Side-chain changes in a nanobody against a Bola-like protein from Pichia

Target sequence: MFPSSSKRIASLIPTLRALPLRRFYSAPPSLDAAEKHIYEKLEKELEPLMLDVRDVSGGCGSMYAINIVSDKFNGISMVKQHRLVNSILKEEISGWHGLQLKTRANKK

Starting nanobody sequence: QVQLVESGGGLVQAEGSLRLSCLVSGDSFSFAILGWYRQAPGKQREFVARIYANGDTRYADSVRGRFTISKDNSKKTLYLQMGSLQPEDTAVYYCRLLFADEYWGQGTQVTVSS

This is the structural model for those sequences.
């Protein structure tokens, strides 16, 4: 008998369905409390198709990288998309030292 | 510099209708996320409806099917058409604009009597 083996080991590896890309097997990163707060606020207002929020200050909560794709951005320029995000996160951003923000409309 | 002025509130009988308006100054109206919130006495302010630049709308479950949010970009006016009003809809209604910053109007009172 056998093995098999290939068990799973890794929940990161979706066995037969995903052929090549590792992203098929990855779970979303675990969010800390501050990241979760930011994530939930953006999800509520923008209902994004993709949202990634990461503290890039080594856990200090003072610099963030945020990537968003939302159809709520359709028809408005990138500068205006950033202004929408800034208005949603105004209180949080006021306490940060930096923000790396990427936004994209959901083109069809 | 962005100013929001609500109007159209008042006293109405149950099952009645009202239309609220929010006139907005400034150049951000067509790009902003616009919405209506309400606050009953002794309660927290709660979401009612919002409209996005792309035309999508969202409603709180308690008002879905009875309220309609809309806007007119040329008049810079946000609307809330409220139908089938009930006493629990009694509240101060606020319009909200999100663009660069968050802006609120001063509110308009809606009172629904039985």
């Amino acid at each position: 008998m056998f093995p098999s083996s290939s068990k799973r080991i890794a929940s990161l590896i979706p066995t037969l369905r995903a052929l090549p890309l590792r992203r098929f097997y990855s779970a979303p990163p675990s969010l800390d409390a501050a990241e979760k707060h930011i994530y939930e606020k953006l999800e509520k207002e923008l209902e994004p198709l993709m949202l990634d929020v990461r503290d890039v200050s080594g856990g200090c909560g003072s610099m963030y990288a945020i990537n968003i794709v939302s159809d709520k951005f359709n028809g408005i320029s990138m500068v205006k998309q950033h202004r929408l995000v800034n208005s949603i996160l105004k209180e949080e951003i006021s306490g940060w030292h930096g923000l790396q923000l990427k936004t994209r409309a959901n083109k069809k | 510099q962005v100013q929001l002025v609500e109007s159209g509130g008042g006293l109405v009988q149950a099952e009645g209708s009202l239309r609220l308006s929010c006139l907005v100054s400034g150049d951000s109206f067509s790009f902003a996320i616009l919405g209506w919130y309400r606050q009953a006495p002794g309660k927290q302010r709660e979401f009612v409806a919002r409209i996005y630049a792309n035309g999508d709308t969202r409603y709180a479950d308690s008002v879905r099917g009875r309220f309609t949010i809309s806007k007119d970009n040329s008049k810079k006016t946000l609307y809330l058409q409220m139908g089938s009003l009930q006493p629990e809809d009694t509240a101060v209604y606020y319009c909200r604009l999100l663009f660069a910053d968050e802006y609120w109007g001063q509110g308009t009172q809606v009172t629904v009597s039985s």

The site on the Bola-like protein has an acidic side and a largely basic side. On the first, helical Lys44, Glu45 and Leu46 lead into a loop at Glu47, with Asp71 and Lys72 nearby. Past the loop residues Asn74 and Ile76 lies the second, a helical face where Lys80, Arg83 and Lys90 accompany Leu84, Ser87 and Ile88. The nanobody meets the first mainly with CDR2 and the second with CDR1 and CDR3. Residues are numbered sequentially along each chain, not by an antibody convention.

No experiment underlies these structures or binding outcomes; all are predictions. Each variant is made from the reference, the best design so far, and replaces it only if the calculation favors the variant. All changes are in the nanobody.

1. Phe31→Glu, in CDR1, is strongly disfavored by the calculation. The phenyl ring rests against the target's Lys80, and glutamate forms a salt bridge with that lysine while also touching Ile76. Elsewhere, however, the nanobody's Arg50 loses its salt bridge to the target's Glu45, and Phe99 loses contact with the target's Arg83 and Leu84. These losses may outweigh the new charge pair.

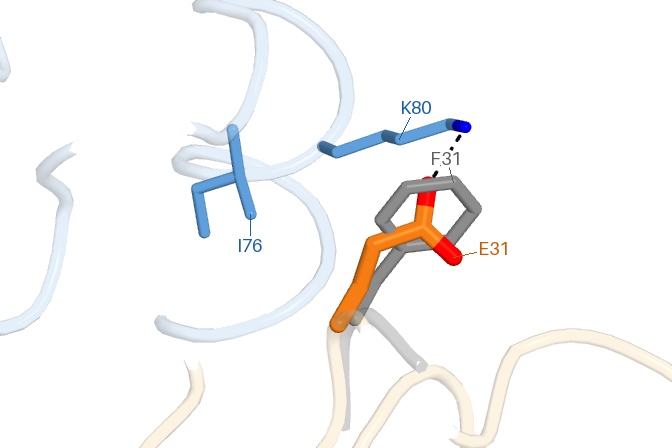
Phe31→Glu beside the target's Ile76 and Lys80, with the old side chain in gray, the new one in orange and target residues in blue. These views use one predicted model apiece and draw its polar contacts as dashes; the text counts only contacts that most of the models share.

2. Asp56→Phe, in CDR2, is predicted to diminish binding sharply. Aspartate sits near the like charge of the target's Asp71, but it also forms a salt bridge with Lys72. The variant cannot be placed reliably on the target, which suggests that the attraction matters more than the repulsion.

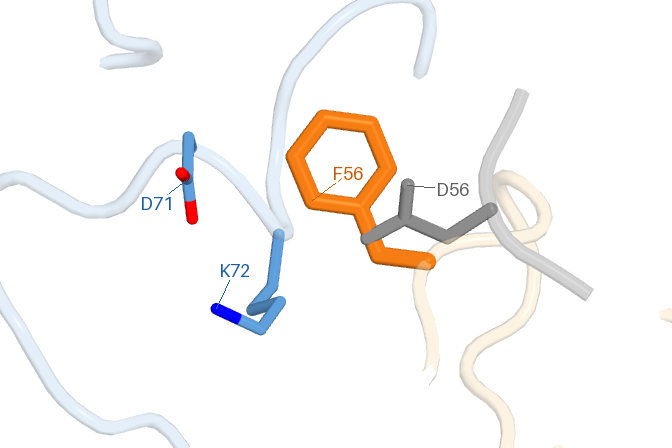
Asp56→Phe with the target's Asp71 and Lys72.

3. Ile33→Asn in CDR1 and Arg96→Asn in CDR3 are together heavily disfavored. In the reference, isoleucine makes a hydrophobic contact with the target's Leu84 and arginine pairs with Glu45. Small, neutral, polar asparagine is a poor substitute in either role. No dependable binding mode emerges, and the two effects cannot be separated.

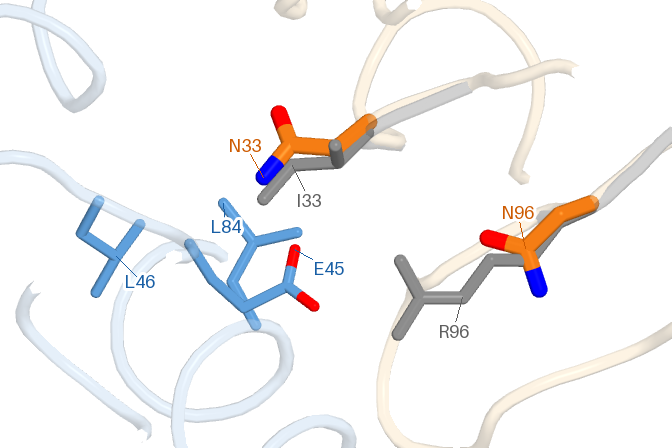
Ile33→Asn and Arg96→Asn near the target's Glu45, Leu46 and Leu84, with the variant laid onto the earlier design's pose.

4. A large drop in binding is predicted for Tyr52→Phe, in CDR2. Tyrosine lies against the target's Glu45 and Lys72 and hydrogen-bonds to the Glu45 backbone. Phenylalanine keeps the ring and removes only the hydroxyl, yet the complex becomes uncertain. A hydrogen-bond donor therefore appears important here.

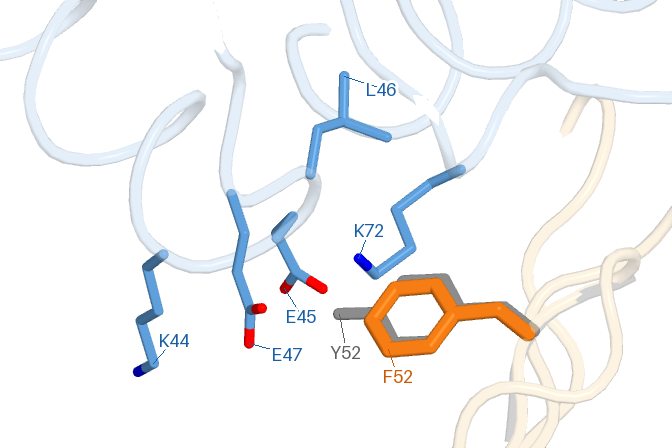
Tyr52→Phe beside the target's Lys44 to Glu47 and Lys72.

5. The calculation strongly disfavors the CDR2 pair Arg50→Lys and Asp56→Thr. Arginine hydrogen-bonds to the backbone of the target's Lys44 and forms a salt bridge with Glu45. Lysine retains the charge but lacks the broad guanidinium group, while threonine cannot replace aspartate's charge pairing with the target's Lys72. The variant has no trustworthy placement, and either change could be responsible.

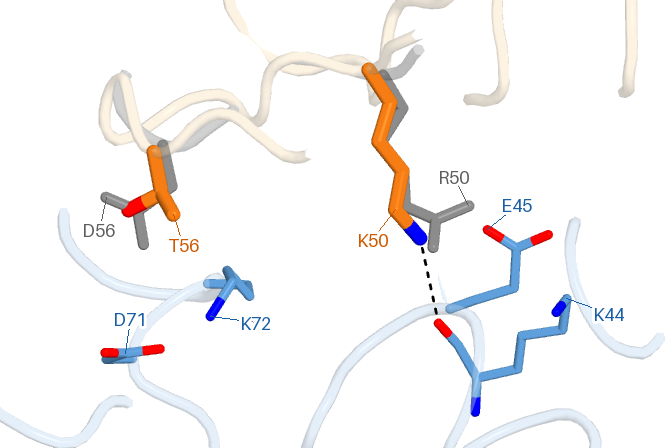
Arg50→Lys and Asp56→Thr with the target's Lys44, Glu45, Asp71 and Lys72.

6. Ala100→Tyr, in CDR3, is predicted to diminish binding greatly. Alanine touches the target's Arg83, and their backbones share a hydrogen bond. Tyrosine keeps the touch but loses that bond, although the backbone of neighboring Phe99 gains one to the target's Ser87. The bulky ring may shift the loop without offering enough in return.

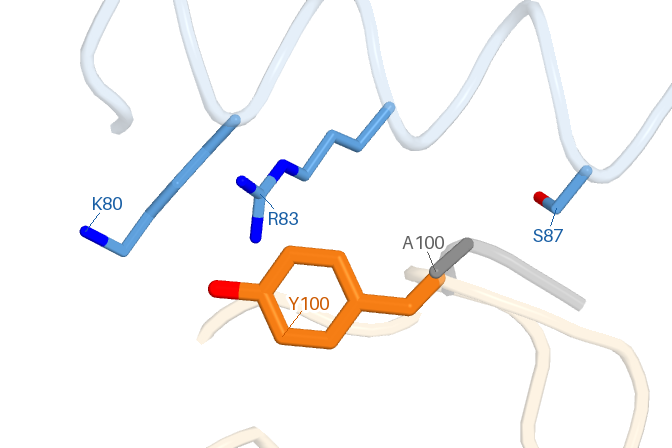
Ala100→Tyr near the target's Lys80, Arg83 and Ser87.

7. Ala100→Asp is predicted to boost binding and becomes the reference. The backbone bond is again lost, but a salt bridge to the target's Arg83 takes its place. The nanobody's Phe31 also reaches the target's Ile76, and Leu98 reaches Ile88, although Arg50 gives up its bridge to Glu45. A short acidic side chain seems well matched to this basic helix.

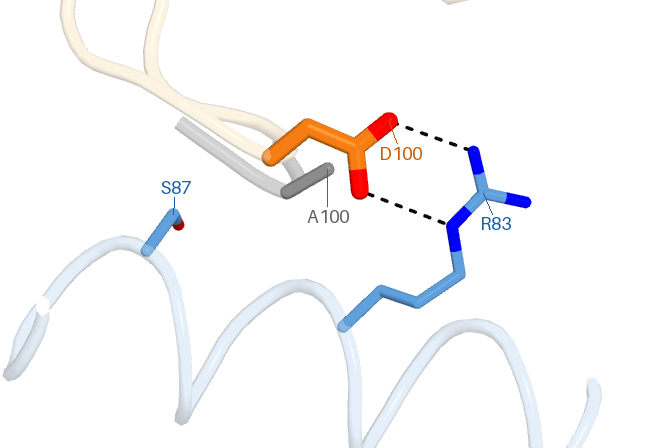
Ala100→Asp with the target's Arg83 and Ser87.

8. Phe99→Gln, in CDR3, leaves predicted binding essentially unchanged and is not kept. The ring's contacts with the target's Lys80, Arg83 and Leu84 give way to a hydrogen bond from the residue's backbone to Ser87, and the nanobody's Phe31 now meets Arg83. For all its contacts, the ring at 99 appears dispensable.

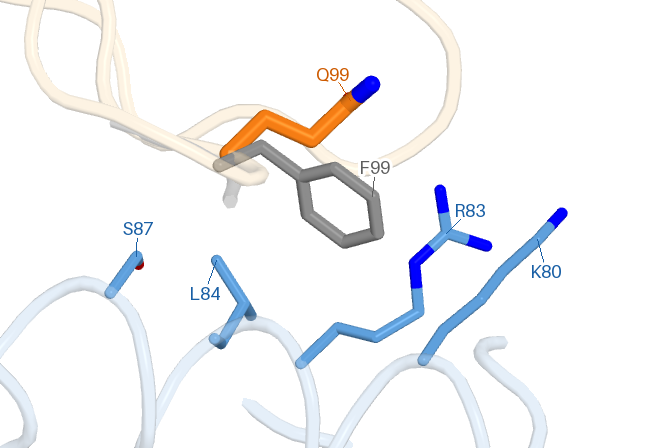
Phe99→Gln beside the target's Lys80, Arg83, Leu84 and Ser87.

9. The calculation favors Phe99→Gly, which is carried forward with Asp100. Like glutamine, glycine trades the ring's contacts for a backbone bond to the target's Ser87, and Phe31 again meets Arg83. The contacts thus do not explain its advantage over glutamine. Having no side chain may let the loop settle more easily against the helix.

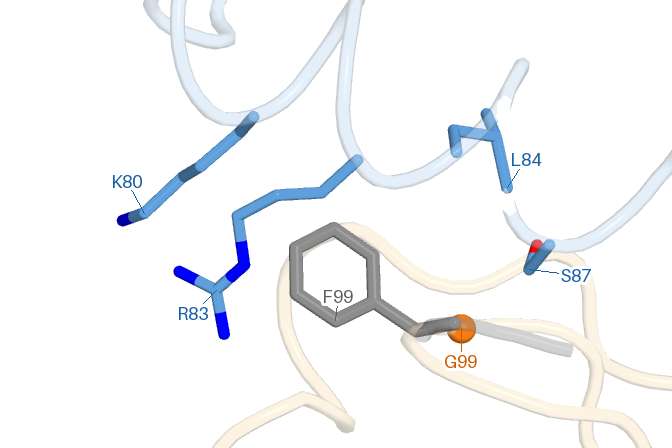
Phe99→Gly beside the target's Lys80, Arg83, Leu84 and Ser87.

10. Tyr52→Met is predicted to diminish binding severely. Methionine still touches the target's Lys72, but loses both the contact with Glu45 and the hydrogen bond to its backbone. The nanobody's Arg58 is no longer near the like charge of Lys72, evidently too small a compensation. As with phenylalanine, the missing donor is a likely cause.

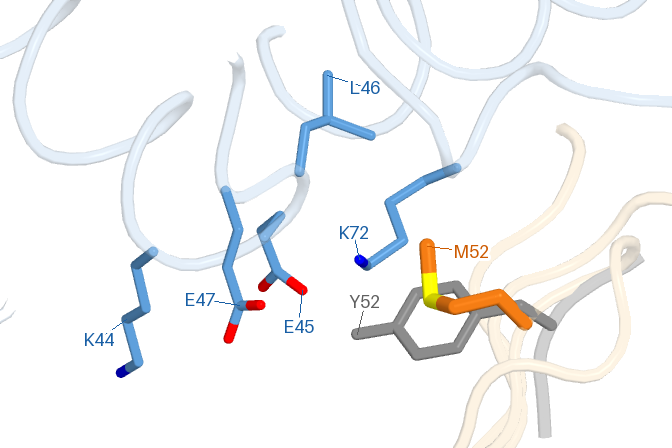
Tyr52→Met with the target's Lys44 to Glu47 and Lys72.

11. Phe31→Asp combined with Asn54→Tyr, in CDR2, is disfavored. Phenylalanine by now spans the target's Ile76, Lys80 and Arg83, whereas aspartate touches only Ile76. Tyrosine lies against the target's Asp71 and Lys72 but lacks asparagine's hydrogen bond to the Asp71 backbone. The nanobody's Arg50 also loses a salt bridge that it makes with the target's Glu47 in the reference. Either change could account for the decline.

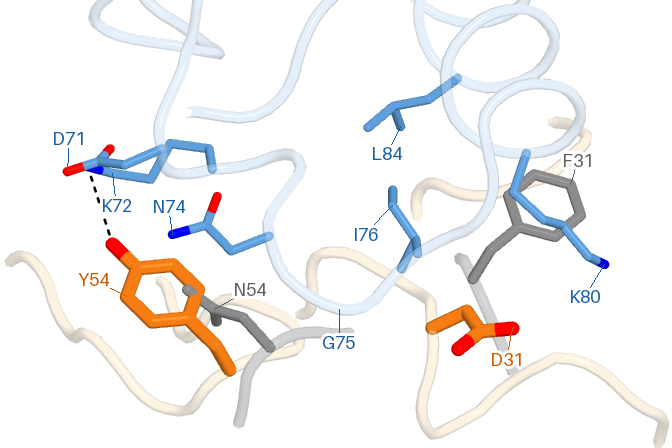
Phe31→Asp and Asn54→Tyr among the target's Asp71, Lys72, Ile76 and Lys80.

12. For Ala53→Tyr, in CDR2, the prediction is much weaker binding. Alanine only grazes the target's Ile76, while tyrosine spreads over Asn74, Gly75 and Ile76. Meanwhile the nanobody's Ile33 loses contact with the target's Glu45, and Arg50 loses its bridge to Glu47. The added bulk may push the nanobody away from these acidic partners.

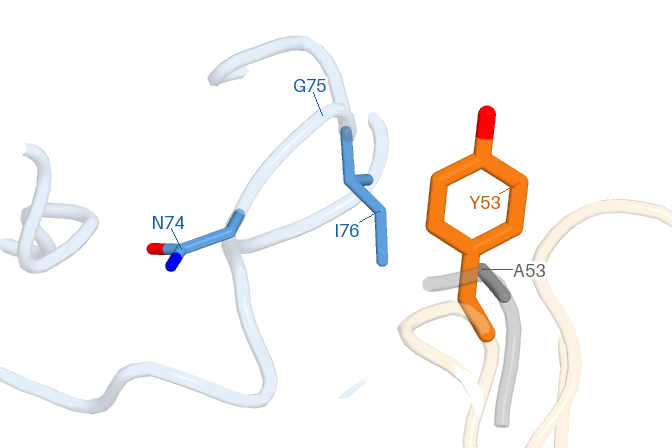
Ala53→Tyr against the target's Asn74, Gly75 and Ile76.

13. Asp101→Glu, in CDR3, is neither favored nor disfavored, so the reference stands. The longer acid keeps the salt bridge to the target's Lys90 while losing aspartate's close packing against it. A flexible lysine can presumably accommodate either length.

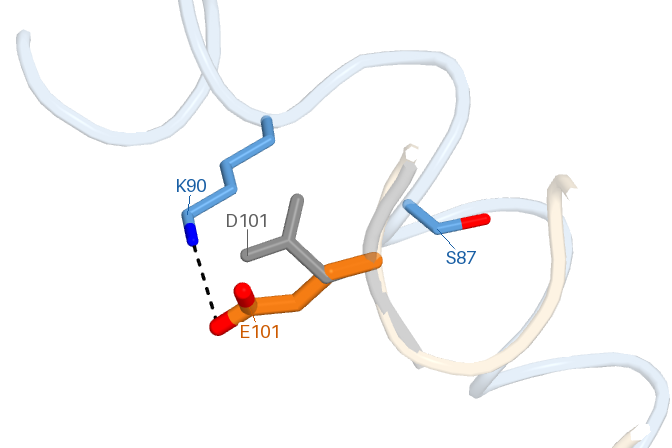
Asp101→Glu near the target's Ser87 and Lys90.

14. Together, Tyr52→Asp and Asn54→Arg are predicted to diminish binding steeply. The original residues hydrogen-bond to the target's backbone at Glu45 and Asp71, respectively. Aspartate would bring a negative charge close to Glu45, and arginine a positive one close to Lys72. With no reliable model of this complex, these explanations remain conjecture.

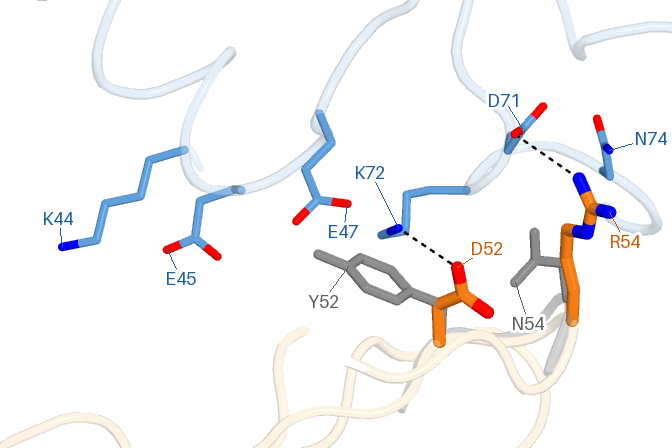
Tyr52→Asp and Asn54→Arg near the target's Glu45, Glu47, Asp71 and Lys72.

15. The calculation is largely indifferent to Asp101→Asn, which is not retained. Asparagine stays against the target's Lys90 and replaces the salt bridge with a hydrogen bond. Taken with the glutamate result, this suggests that a polar partner is enough here, charged or not.

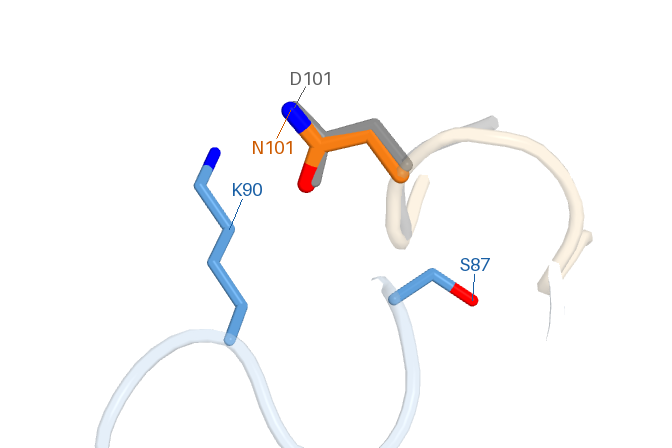
Asp101→Asn with the target's Ser87 and Lys90, the old binder laid onto the new pose.

16. Asp100→Gln is strongly disfavored. The salt bridge to the target's Arg83 disappears, and glutamine only brushes Ser87 and Lys90. The nanobody's Ile33 also parts from the target's Glu45. Unlike its neighbor at 101, position 100 seems poorly served by a neutral amide, though the added length may contribute.

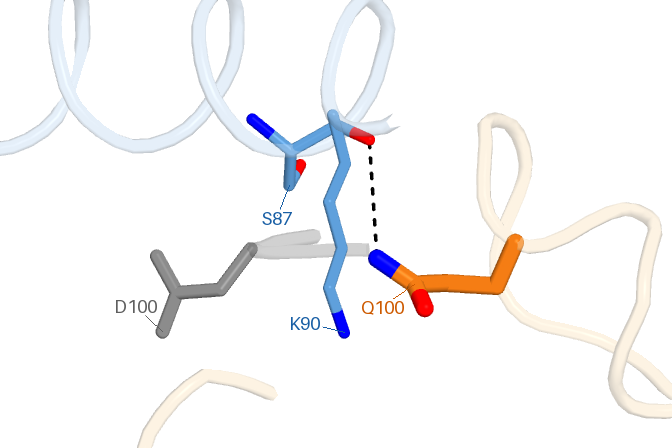
Asp100→Gln near the target's Ser87 and Lys90, the old binder laid onto the new pose.

17. Phe31→Asp with Asp100→Glu is predicted to diminish binding. Asp31 forms a salt bridge with the target's Lys80 but gives up the ring's contacts with Ile76 and Arg83. Glu100 touches Arg83 without bridging to it, and the nanobody's Arg50 loses its pairing with the target's Glu47. Reach may matter as well as charge at 100, but this variant does not isolate that effect.

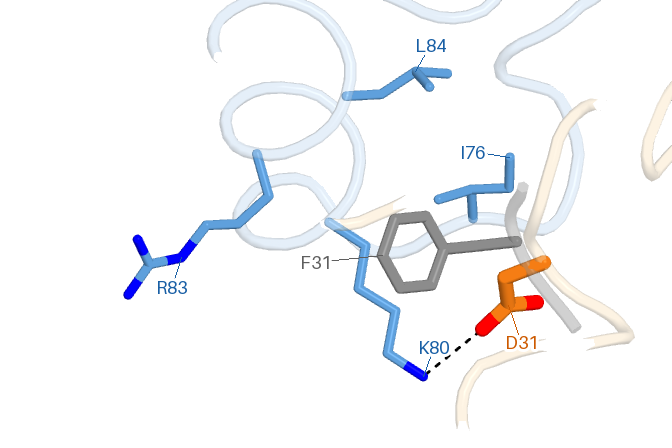
Phe31→Asp with the target's Ile76, Lys80, Arg83 and Leu84.

18. Phe31→Glu with Tyr52→Trp is favored by the calculation and becomes the reference. Tryptophan, whose indole NH is a donor, preserves the hydrogen bond to the backbone of the target's Glu45 and extends the ring's contacts from Glu45 and Lys72 to Glu47. Glu31 rests against the target's Lys80 alone, without a salt bridge. The nanobody's Arg50 switches from Glu47 back to Glu45, and Ala53 settles against the target's Ile76. Tryptophan is a tempting explanation, since Glu31 alone fares badly in variant 1. That variant has a different CDR3, however, so neither change can be given the credit.

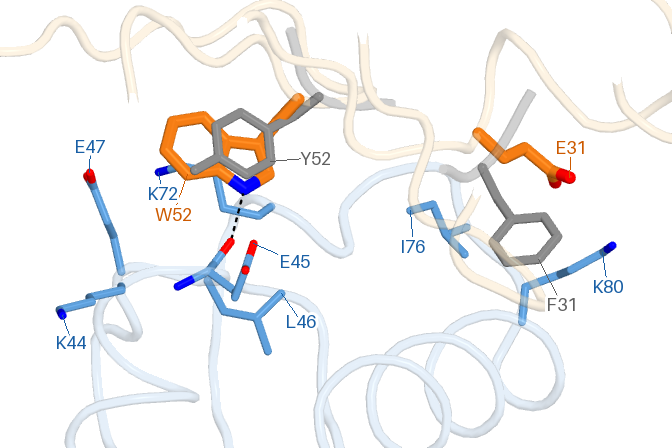
Tyr52→Trp and Phe31→Glu with the target's Glu45, Glu47, Lys72, Ile76 and Lys80.

19. Trp52→Tyr with Asp100→Trp is predicted to diminish binding greatly, and the reference is kept. Tyrosine retains the backbone hydrogen bond and the contact with the target's Lys72, but no longer lies against Glu45 or Glu47. Asp100 bridges to the target's Lys80 and Arg83 in the reference, whereas tryptophan merely leans on Arg83. This echoes the result for tyrosine at 100, although both changes may contribute.

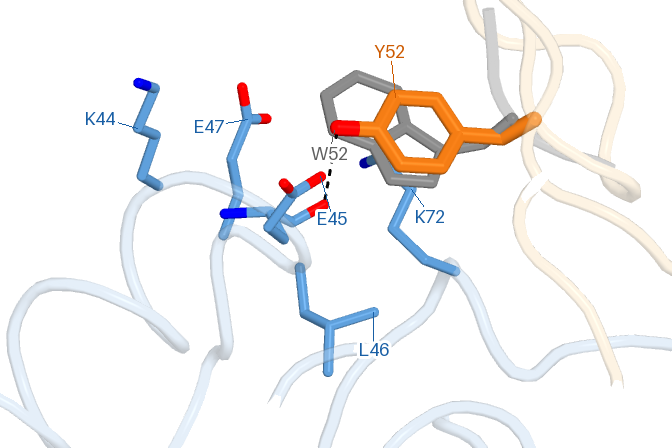
Trp52→Tyr beside the target's Lys44 to Glu47 and Lys72.

The best design is variant 18, which carries Phe31→Glu, Tyr52→Trp, Phe99→Gly and Ala100→Asp. Its interface is modelled with confidence, and it is predicted to bind far better than the starting nanobody.

Final nanobody sequence: QVQLVESGGGLVQAEGSLRLSCLVSGDSFSEAILGWYRQAPGKQREFVARIWANGDTRYADSVRGRFTISKDNSKKTLYLQMGSLQPEDTAVYYCRLLGDDEYWGQGTQVTVSS

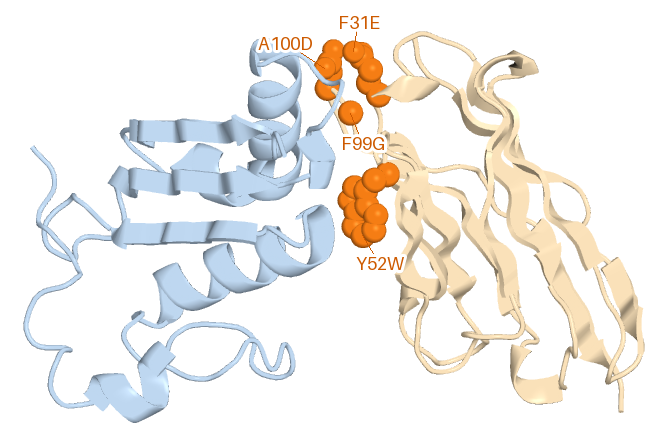
The whole final complex, with the target in pale blue, the nanobody in pale orange and the side chains that differ from the start as orange spheres.

On the acidic side of this target, the predictions favor an aromatic hydrogen-bond donor at nanobody position 52, directed at the Glu45 backbone; the best design uses tryptophan. Around it, Arg50 and Arg96 pair with the target's Glu45, Arg58 with Glu47 and Asp56 with Lys72, while Asn54 bonds to the Asp71 backbone. These are worth preserving, although the arginines and Asn54 are never changed on their own.

Along the basic helix, the predictions favor a short acid at 100 for the target's Arg83 and Lys80, and glycine at 99, whose backbone bonds to Ser87. Hydrophobic Ile33 and Leu98 cover the target's Leu84, with Leu98 also reaching Ile88. Aspartate, glutamate and asparagine serve about equally at 101, opposite Lys90. Glutamate at 31 is supported only in company with Trp52, Gly99 and Asp100.

The calculation argues against removing the donor at 52, replacing the acid at 56, putting a bulky ring at 53, or placing an aromatic or a long neutral amide at 100. A new local contact is not enough to improve predicted binding, and the rest of the interface must be checked for what is lost in exchange.